Substitutions in a minibinder against a bacterial aldolase

The target was an aldolase from the Rhizobium/Agrobacterium group, possibly a single domain of it: MYALRERGRALEDKFAYDQSFQFRAEARRNKLMGLWAASLLGVADADGYVQDLVSFTLDDKTLHDIATKLRHDFDAAGIAVTDEQLQAKMHDLLIEVVKEMQTA

The starting design was an 84-residue minibinder: SVAEAIAEAEELTKELVEAMAKGEATPEVVEKKQKELEKIVKKMPKRQQELYEKFKKRLKKMKNPAVALLFMIQFVITLLELLN

Predicted structure:
């Protein structure tokens, strides 16, 4: 019983660490998505755009999906990015971020 | 500098993870480390401080303060990387 409880605590701590690692990877991915989108949209203040995107994901009143905001911004600007292209970009950037974090 | 702040936040991550693994992440240790994190936050531009406060507010529903602090530190590192 005592050894099982200790192993359970170790698994819970690793799970919490893995969740925080995933969170940081997704946050870095969202930054890169914002920079990529800012480039396509031609915004003058790319860093400001990224910070607005981060703020959007934290707003209790909206869906917390970065893709929703990017979809809206692309449509308003007439930028032809399909939902498939958007999801592929999100997936590709997450893979790259995870590789970078694991080798750092 | 931003690089120094990132290094400080990474050290907080290592210390917190070690304390959690040893069962030593008491409320007192967590509170002390949160105060250290918030000294870093106070040096950031006001926009980043506001983003930190929004994130911290969302974490209030977490029941484990040490885990919540771990996520707050990771978010602060993300904010610092935006300044680079």
């Amino acid at each position: 019983m005592y050894a099982l409880r200790e192993r359970g605590r170790a698994l819970e701590d690793k799970f919490a660490y893995d969740q925080s690692f995933q969170f940081r990877a997704e946050a870095r991915r969202n930054k890169l998505m914002g920079l990529w989108a800012a480039s396509l949209l031609g915004v003058a203040d790319a860093d400001g755009y990224v910070q607005d995107l981060v703020s959007f994901t934290l707003d209790d009143k909206t869906l917390h999906d970065i893709a929703t905001k990017l979809r809206h911004d692309f449509d308003a600007a007439g930028i032809a990015v399909t939902d498939e292209q958007l999801q592929a970009k999100m997936h590709d950037l997450l893979i790259e971020v995870v590789k970078e974090m694991q080798t750092a | 500098s931003v690089a120094e702040a990132i290094a400080e936040a990474e050290e907080l991550t290592k210390e917190l993870v070690e304390a959690m693994a040893k069962g030593e992440a008491t409320p007192e240790v967590v509170e002390k480390k949160q105060k250290e994190l918030e000294k870093i936050v106070k040096k950031m531009p006001k926009r980043q401080q506001e983003l930190y406060e929004k994130f911290k507010k969302r974490l209030k529903k977490m029941k484990n303060p040490a885990v919540a602090l771990l996520f707050m530190i990771q978010f602060v590192i993300t904010l610092l990387e935006l300044l680079n």

Nothing was measured experimentally, and all structures and binding effects are computational predictions.

The Ala21→Tyr substitution in binder helix 1 was predicted to leave binding about the same as in the starting design. Alanine had only grazed target Asp13, whereas tyrosine lay against it and formed a backbone hydrogen bond. The added contact brought no evident benefit, and the starting design was retained.

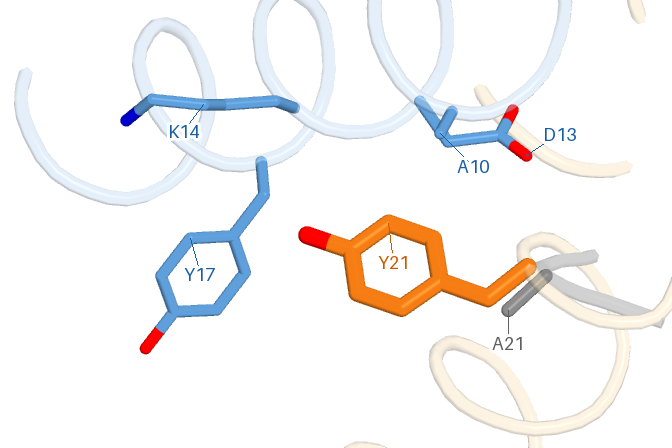
Binder Ala21→Tyr, with the old side chain in gray, the new one in orange, and target Ala10, Asp13, Lys14 and Tyr17 in blue. Dashes in these pictures mark polar contacts in a single prediction; the description keeps to bonds found in a majority of the models.

Next to the starting design, the Thr78→Val variant was predicted to bind better. In binder helix 4, threonine had touched target Ala27, and valine also reached target Arg24. Exchanging a hydroxyl for a methyl group probably suited the nonpolar surface formed by alanine and the arginine's hydrocarbon stem. Although binder Glu81 lost its salt bridge to target Arg24 and its backbone hydrogen bond to target Lys31, this variant became the best design so far.

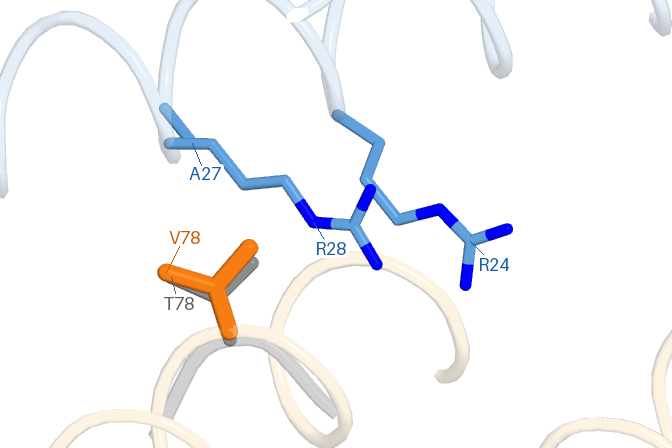
Binder Thr78→Val beside target Arg24, Ala27 and Arg28.

According to the prediction, the variant combining Leu51→Gly and Leu70→Ala bound worse than the best design so far. In helix 3, glycine gave up the leucine's contacts with target Gln51, Val54 and Ser55, and in helix 4, alanine scarcely reached target Ser20. Binder Lys54 also lost its hold on target Ser55 and Leu58. Reduced packing and glycine's poor helix propensity were plausible causes, but the two substitutions were not separated, and neither was kept.

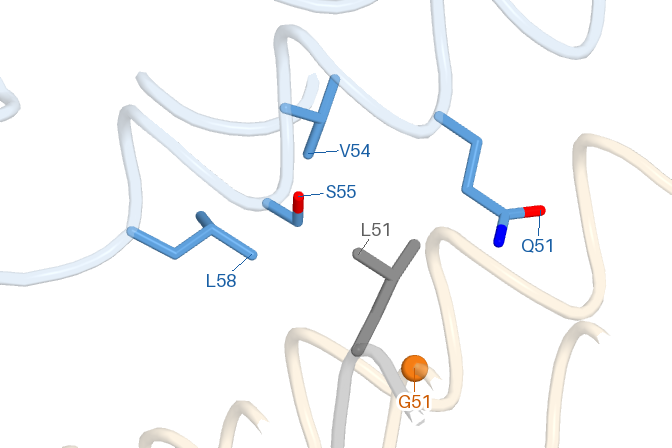
Binder Leu51→Gly with target Gln51, Val54, Ser55 and Leu58.

The Val67→Ile variant, set against the best design so far, was modelled as an equivalent binder and was not adopted. Either side chain at this helix 4 position rested on target Ala16, so the extra carbon found no new partner. A contact gained between binder Met20 and target Asp13 made no apparent difference.

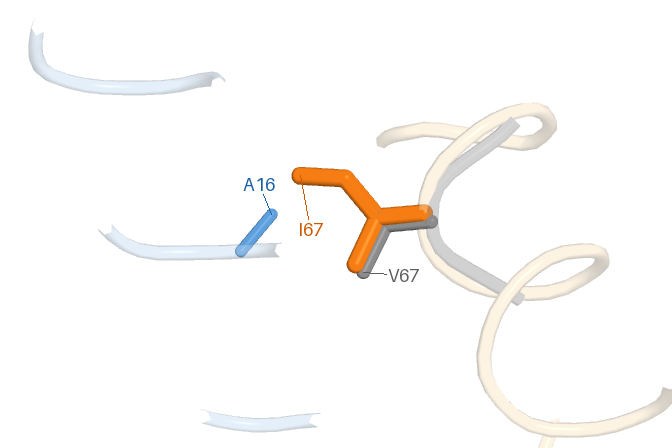
Binder Val67→Ile next to target Ala16.

For Phe71→Trp, predicted binding held steady, and the best design so far stood. The larger ring in helix 4 met the same target residues, Gln19, Ser20 and Phe23, although the pose shifted. Changes elsewhere may have cancelled out: binder Glu81 regained its salt bridge with target Arg24, for example, while binder Leu51 parted from target Gln51 and Val54.

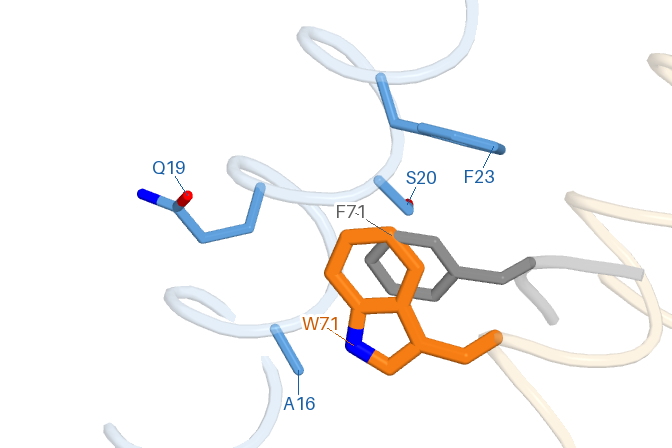
Binder Phe71→Trp with target Ala16, Gln19, Ser20 and Phe23.

Lys42→Glu was flagged by the prediction as probably indistinguishable from the best design so far, and was set aside. Neither residue at this helix 2 position made a lasting contact with the target, which probably explained why reversing the charge mattered so little.

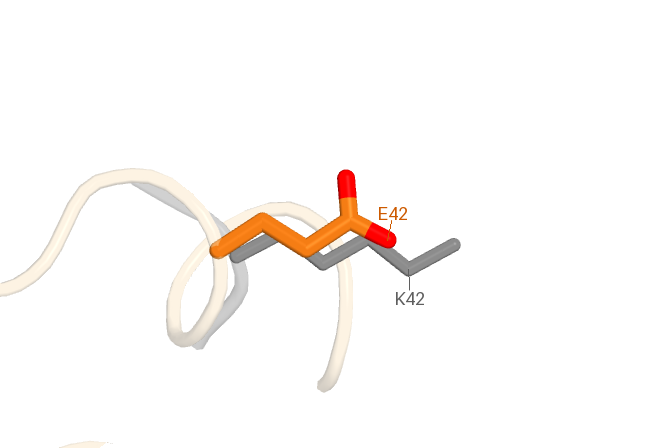
Binder Lys42→Glu, with no target residue near enough to be drawn.

Next to the best design so far, the variant with Leu70→Phe and Phe71→Trp was predicted to bind far better, and both substitutions were carried forward. The pose shifted, and binder Phe70 contacted target Ala16 as well as Ser20. Binder Trp71 kept target Gln19 and Phe23 while trading Ser20 for Leu4. Binder Val78 also reached target Phe23, whereas binder Gln74 ceased to lie against target Arg24. Because Trp71 alone had been neutral, the gain appeared to require Phe70, either by itself or together with the tryptophan. The adjacent aromatic rings may have covered the target helix more fully around its small alanine and serine side chains.

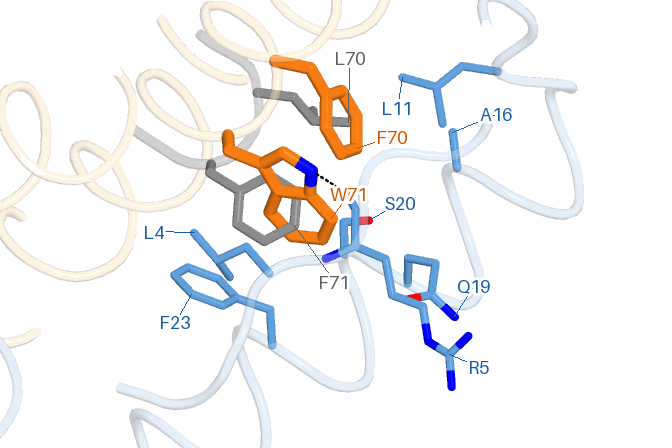
Binder Leu70→Phe and Phe71→Trp among target residues including Leu4, Ala16, Gln19, Ser20 and Phe23.

According to the prediction, the Ala66→Tyr variant bound no differently from the best design so far. This helix 4 position stayed clear of the target with either side chain, so the added ring apparently had nothing to engage. Alanine was retained.

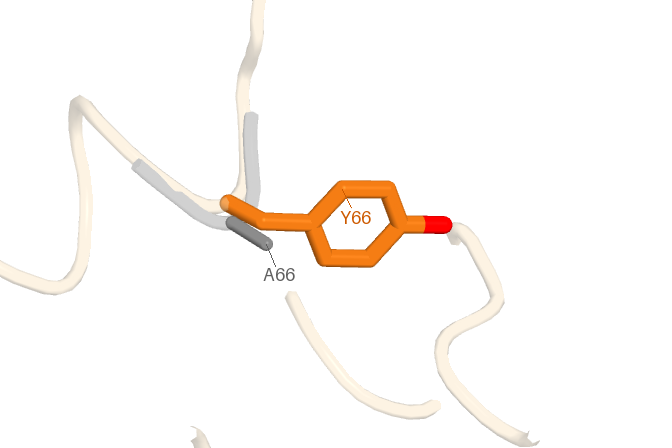
Binder Ala66→Tyr, with no target residue within drawing distance.

The Phe75→Ile variant, set against the best design so far, was computed to be a far weaker binder and was rejected. From helix 4, phenylalanine had spanned target Phe23, Val54 and Leu58, whereas isoleucine reached only Phe23. Binder Leu51 also lost target Val54 and Ser55, and binder Lys54 lost its hydrogen bond to the target Ser55 backbone. Hydrophobicity alone seemed insufficient here, probably because the ring's reach was needed to bridge the target helices.

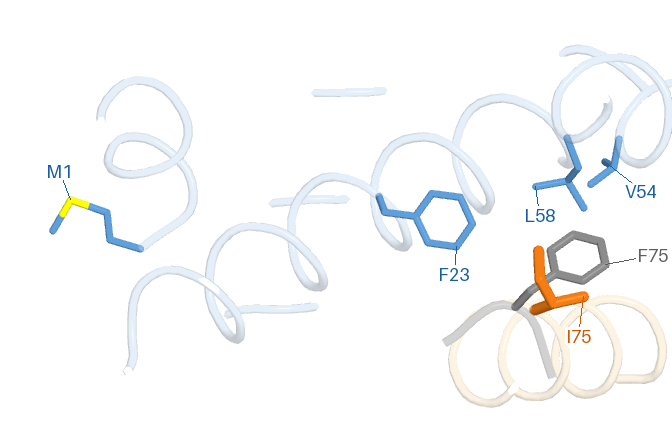
Binder Phe75→Ile with target Met1, Phe23, Val54 and Leu58.

For Lys54→Tyr, predicted binding was far lower than for the best design so far, and lysine was kept. This helix 3 lysine had hydrogen-bonded to the backbone and side chain of target Ser55, lain along Leu58 and formed a salt bridge with Asp59. Tyrosine instead hydrogen-bonded to target Asp59 and leaned on that residue and Lys61. A rigid, neutral ring probably could not replace a flexible chain ending in a positive charge. Binder Leu51 and Phe55 also separated from target Val54 and Phe23, respectively.

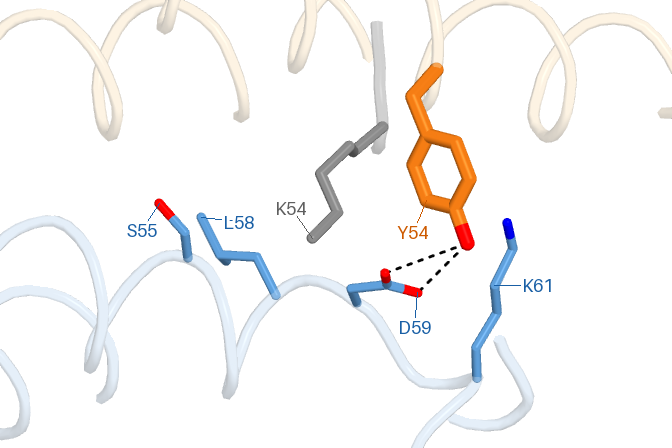
Binder Lys54→Tyr beside target Ser55, Leu58, Asp59 and Lys61.

The pairing of Leu51→Phe with Phe55→Ile in helix 3 was predicted to bind more loosely than the best design so far, and was discarded. In a shifted pose, binder Phe51 touched target Leu58 in place of Val54 and Ser55. Binder Ile55 kept none of the phenylalanine's contacts with target Met1, Phe23 and Leu58, and binder Lys54 lost its hydrogen bonds to target Ser55. Moving the ring by a helical turn apparently did not reproduce the original fit, though either substitution could have been responsible.

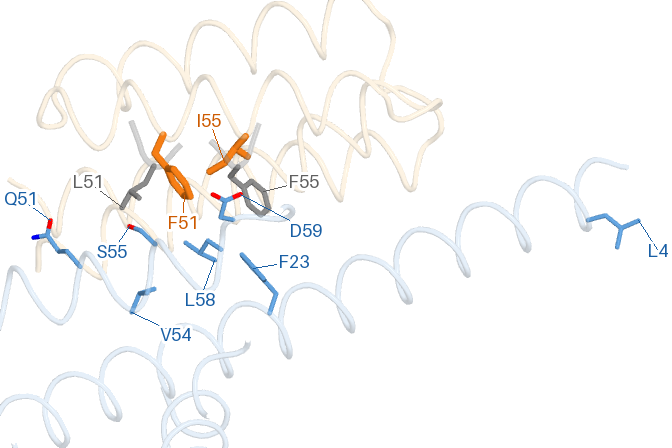
Binder Leu51→Phe and Phe55→Ile among target residues including Phe23, Val54, Ser55 and Leu58.

Next to the best design so far, the Gln74→Ile variant was expected to bind better, and it was carried forward. Both side chains, in helix 4, contacted target Ser20 and Phe23, so the benefit may have come from replacing a polar amide with hydrocarbon beside the target's aromatic ring. Elsewhere, binder Ala21 gained contact with target Glu12, while target Arg24 lost its salt bridge with binder Glu10 and its contact with binder Ile77.

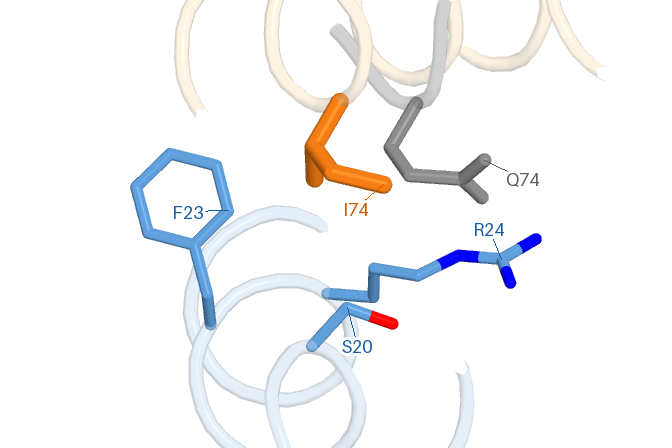
Binder Gln74→Ile with target Ser20, Phe23 and Arg24.

According to the prediction, the Val17→Glu variant bound worse than the best design so far, and valine stayed. In helix 1, valine had rested against target Glu12, whereas glutamate made no stable contact, perhaps because the like charges repelled. Binder Phe70 also lost target Ala16, and binder Leu82 lost target Ala27 and Arg28.

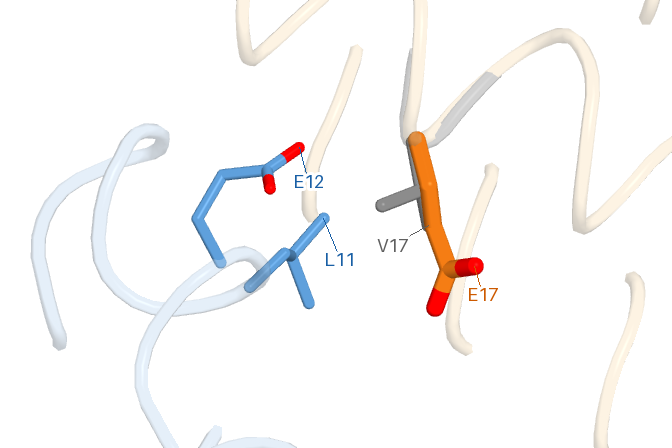
Binder Val17→Glu near target Leu11 and Glu12, with the old binder superimposed on the new pose.

The Val29→Ile variant, set against the best design so far, was an equivalent binder in the prediction and was not kept. Neither side chain engaged the target from helix 2, consistent with a conservative change away from the interface.

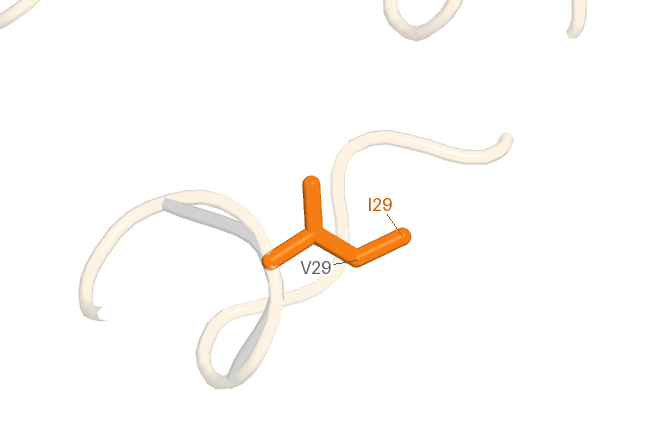
Binder Val29→Ile, with the old binder superimposed on the new pose and no target residue close enough to show.

For Lys54→Thr, computed binding was lower than for the best design so far, so lysine again remained. Threonine preserved the contact with target Leu58 but lost the hydrogen bonds to target Ser55 and the salt bridge to Asp59. A new salt bridge between binder Arg58 and target Asp60 apparently did not compensate. Together with the tyrosine result, this suggested that the position depended on lysine's combination of reach, flexibility and charge.

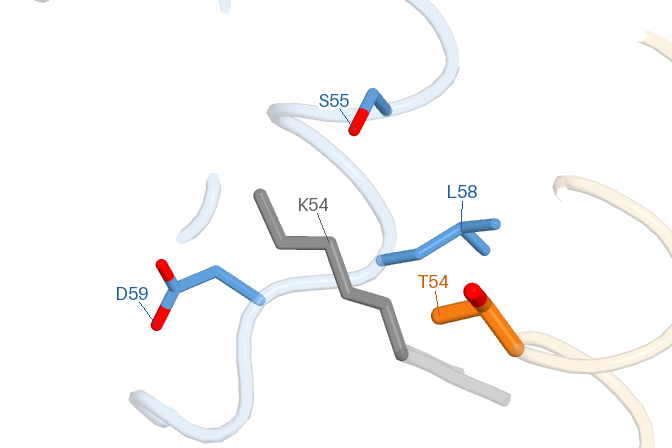
Binder Lys54→Thr beside target Ser55, Leu58 and Asp59.

Phe55→Leu together with Phe70→Ile was flagged by the prediction as far looser in binding than the best design so far, and neither was adopted. Binder Leu55 still touched target Leu58 but no longer reached Phe23. Binder Ile70 lost the ring's contacts with target Ala16 and Gln19 and found no replacement. Both smaller aliphatic side chains seemed to fall short of surfaces that the rings had covered, although their separate costs were unknown.

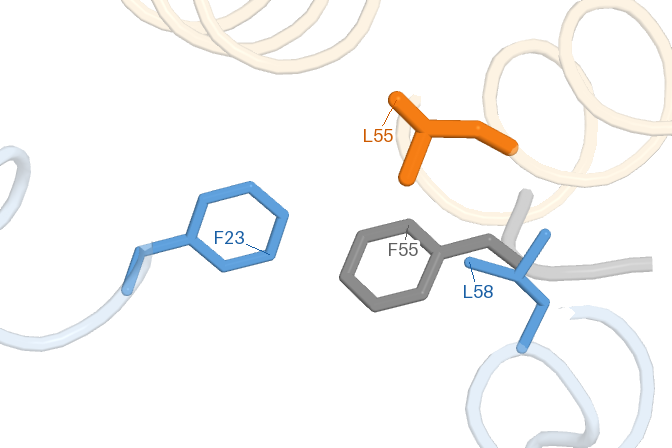
Binder Phe55→Leu with target Phe23 and Leu58.

Next to the best design so far, the variant with Gln48→Gly and Ile74→Tyr was predicted to bind far worse, and was dropped. Glycine removed a marginal contact with target Gln51 and may have destabilized binder helix 3. Binder Tyr74 kept target Ser20 but met Arg24 instead of Phe23. The pose shifted, with binder Leu51 leaving target Val54 and binder Lys54 losing a hydrogen bond to target Ser55. Tyrosine may have been too bulky for the site, but its effect was not isolated.

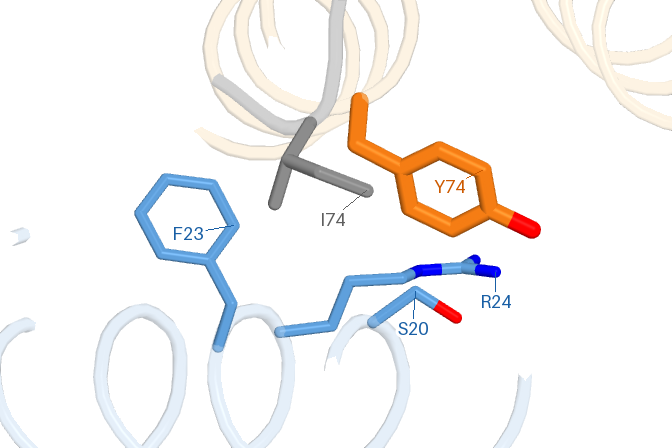
Binder Ile74→Tyr with target Ser20, Phe23 and Arg24.

The best design overall carried Leu70→Phe, Phe71→Trp, Gln74→Ile and Thr78→Val. It was predicted to bind far better than the starting design, and its interface was modelled with confidence.

Its sequence was: SVAEAIAEAEELTKELVEAMAKGEATPEVVEKKQKELEKIVKKMPKRQQELYEKFKKRLKKMKNPAVALFWMIIFVIVLLELLN

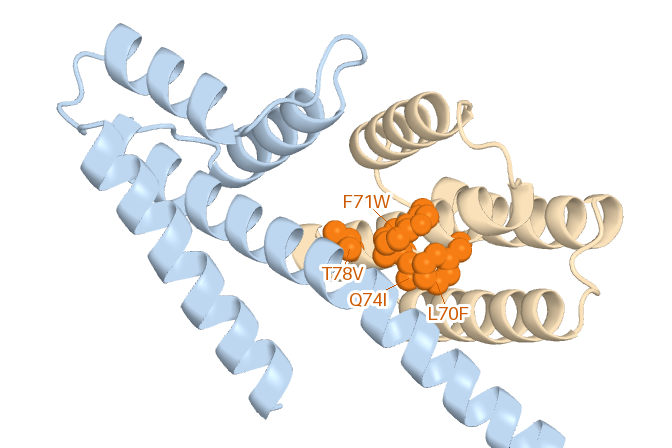
The whole final complex, with the target in pale blue, the binder in pale orange and the side chains that differ from the start as orange spheres.

For this target, the predictions favored a hydrophobic face on binder helix 4, laid along the target helix that bears Phe23. That face combined aromatic Phe70 and Trp71, near target Ala16, Gln19, Ser20 and Phe23, with branched, nonpolar Ile74 and Val78 in place of polar residues. Binder position 75 called for phenylalanine to bridge target Phe23, Val54 and Leu58. On binder helix 3, the long, positively charged Lys54 was preferred opposite target Ser55 and Asp59. Binder Leu51 and Phe55 also appeared worth keeping, although they were changed only in paired substitutions. At the edges, the final model placed binder Arg47 and Lys57 against target Asp52 and Asp60, and binder glutamates against target Arg9, Arg24 and Arg28, but these salt bridges were not tested directly.

The predictions argued against replacing the central rings with smaller aliphatic side chains, substituting binder Lys54, or placing an acid at binder position 17 beside target Glu12. Paired substitutions also cautioned, less conclusively, against glycine in helix 3 and tyrosine at position 74. The changes tried at binder positions 21, 29, 42, 66 and 67 offered no predicted benefit, and the favored substitutions all lay on the face of helix 4 that met target Phe23 and its neighbors.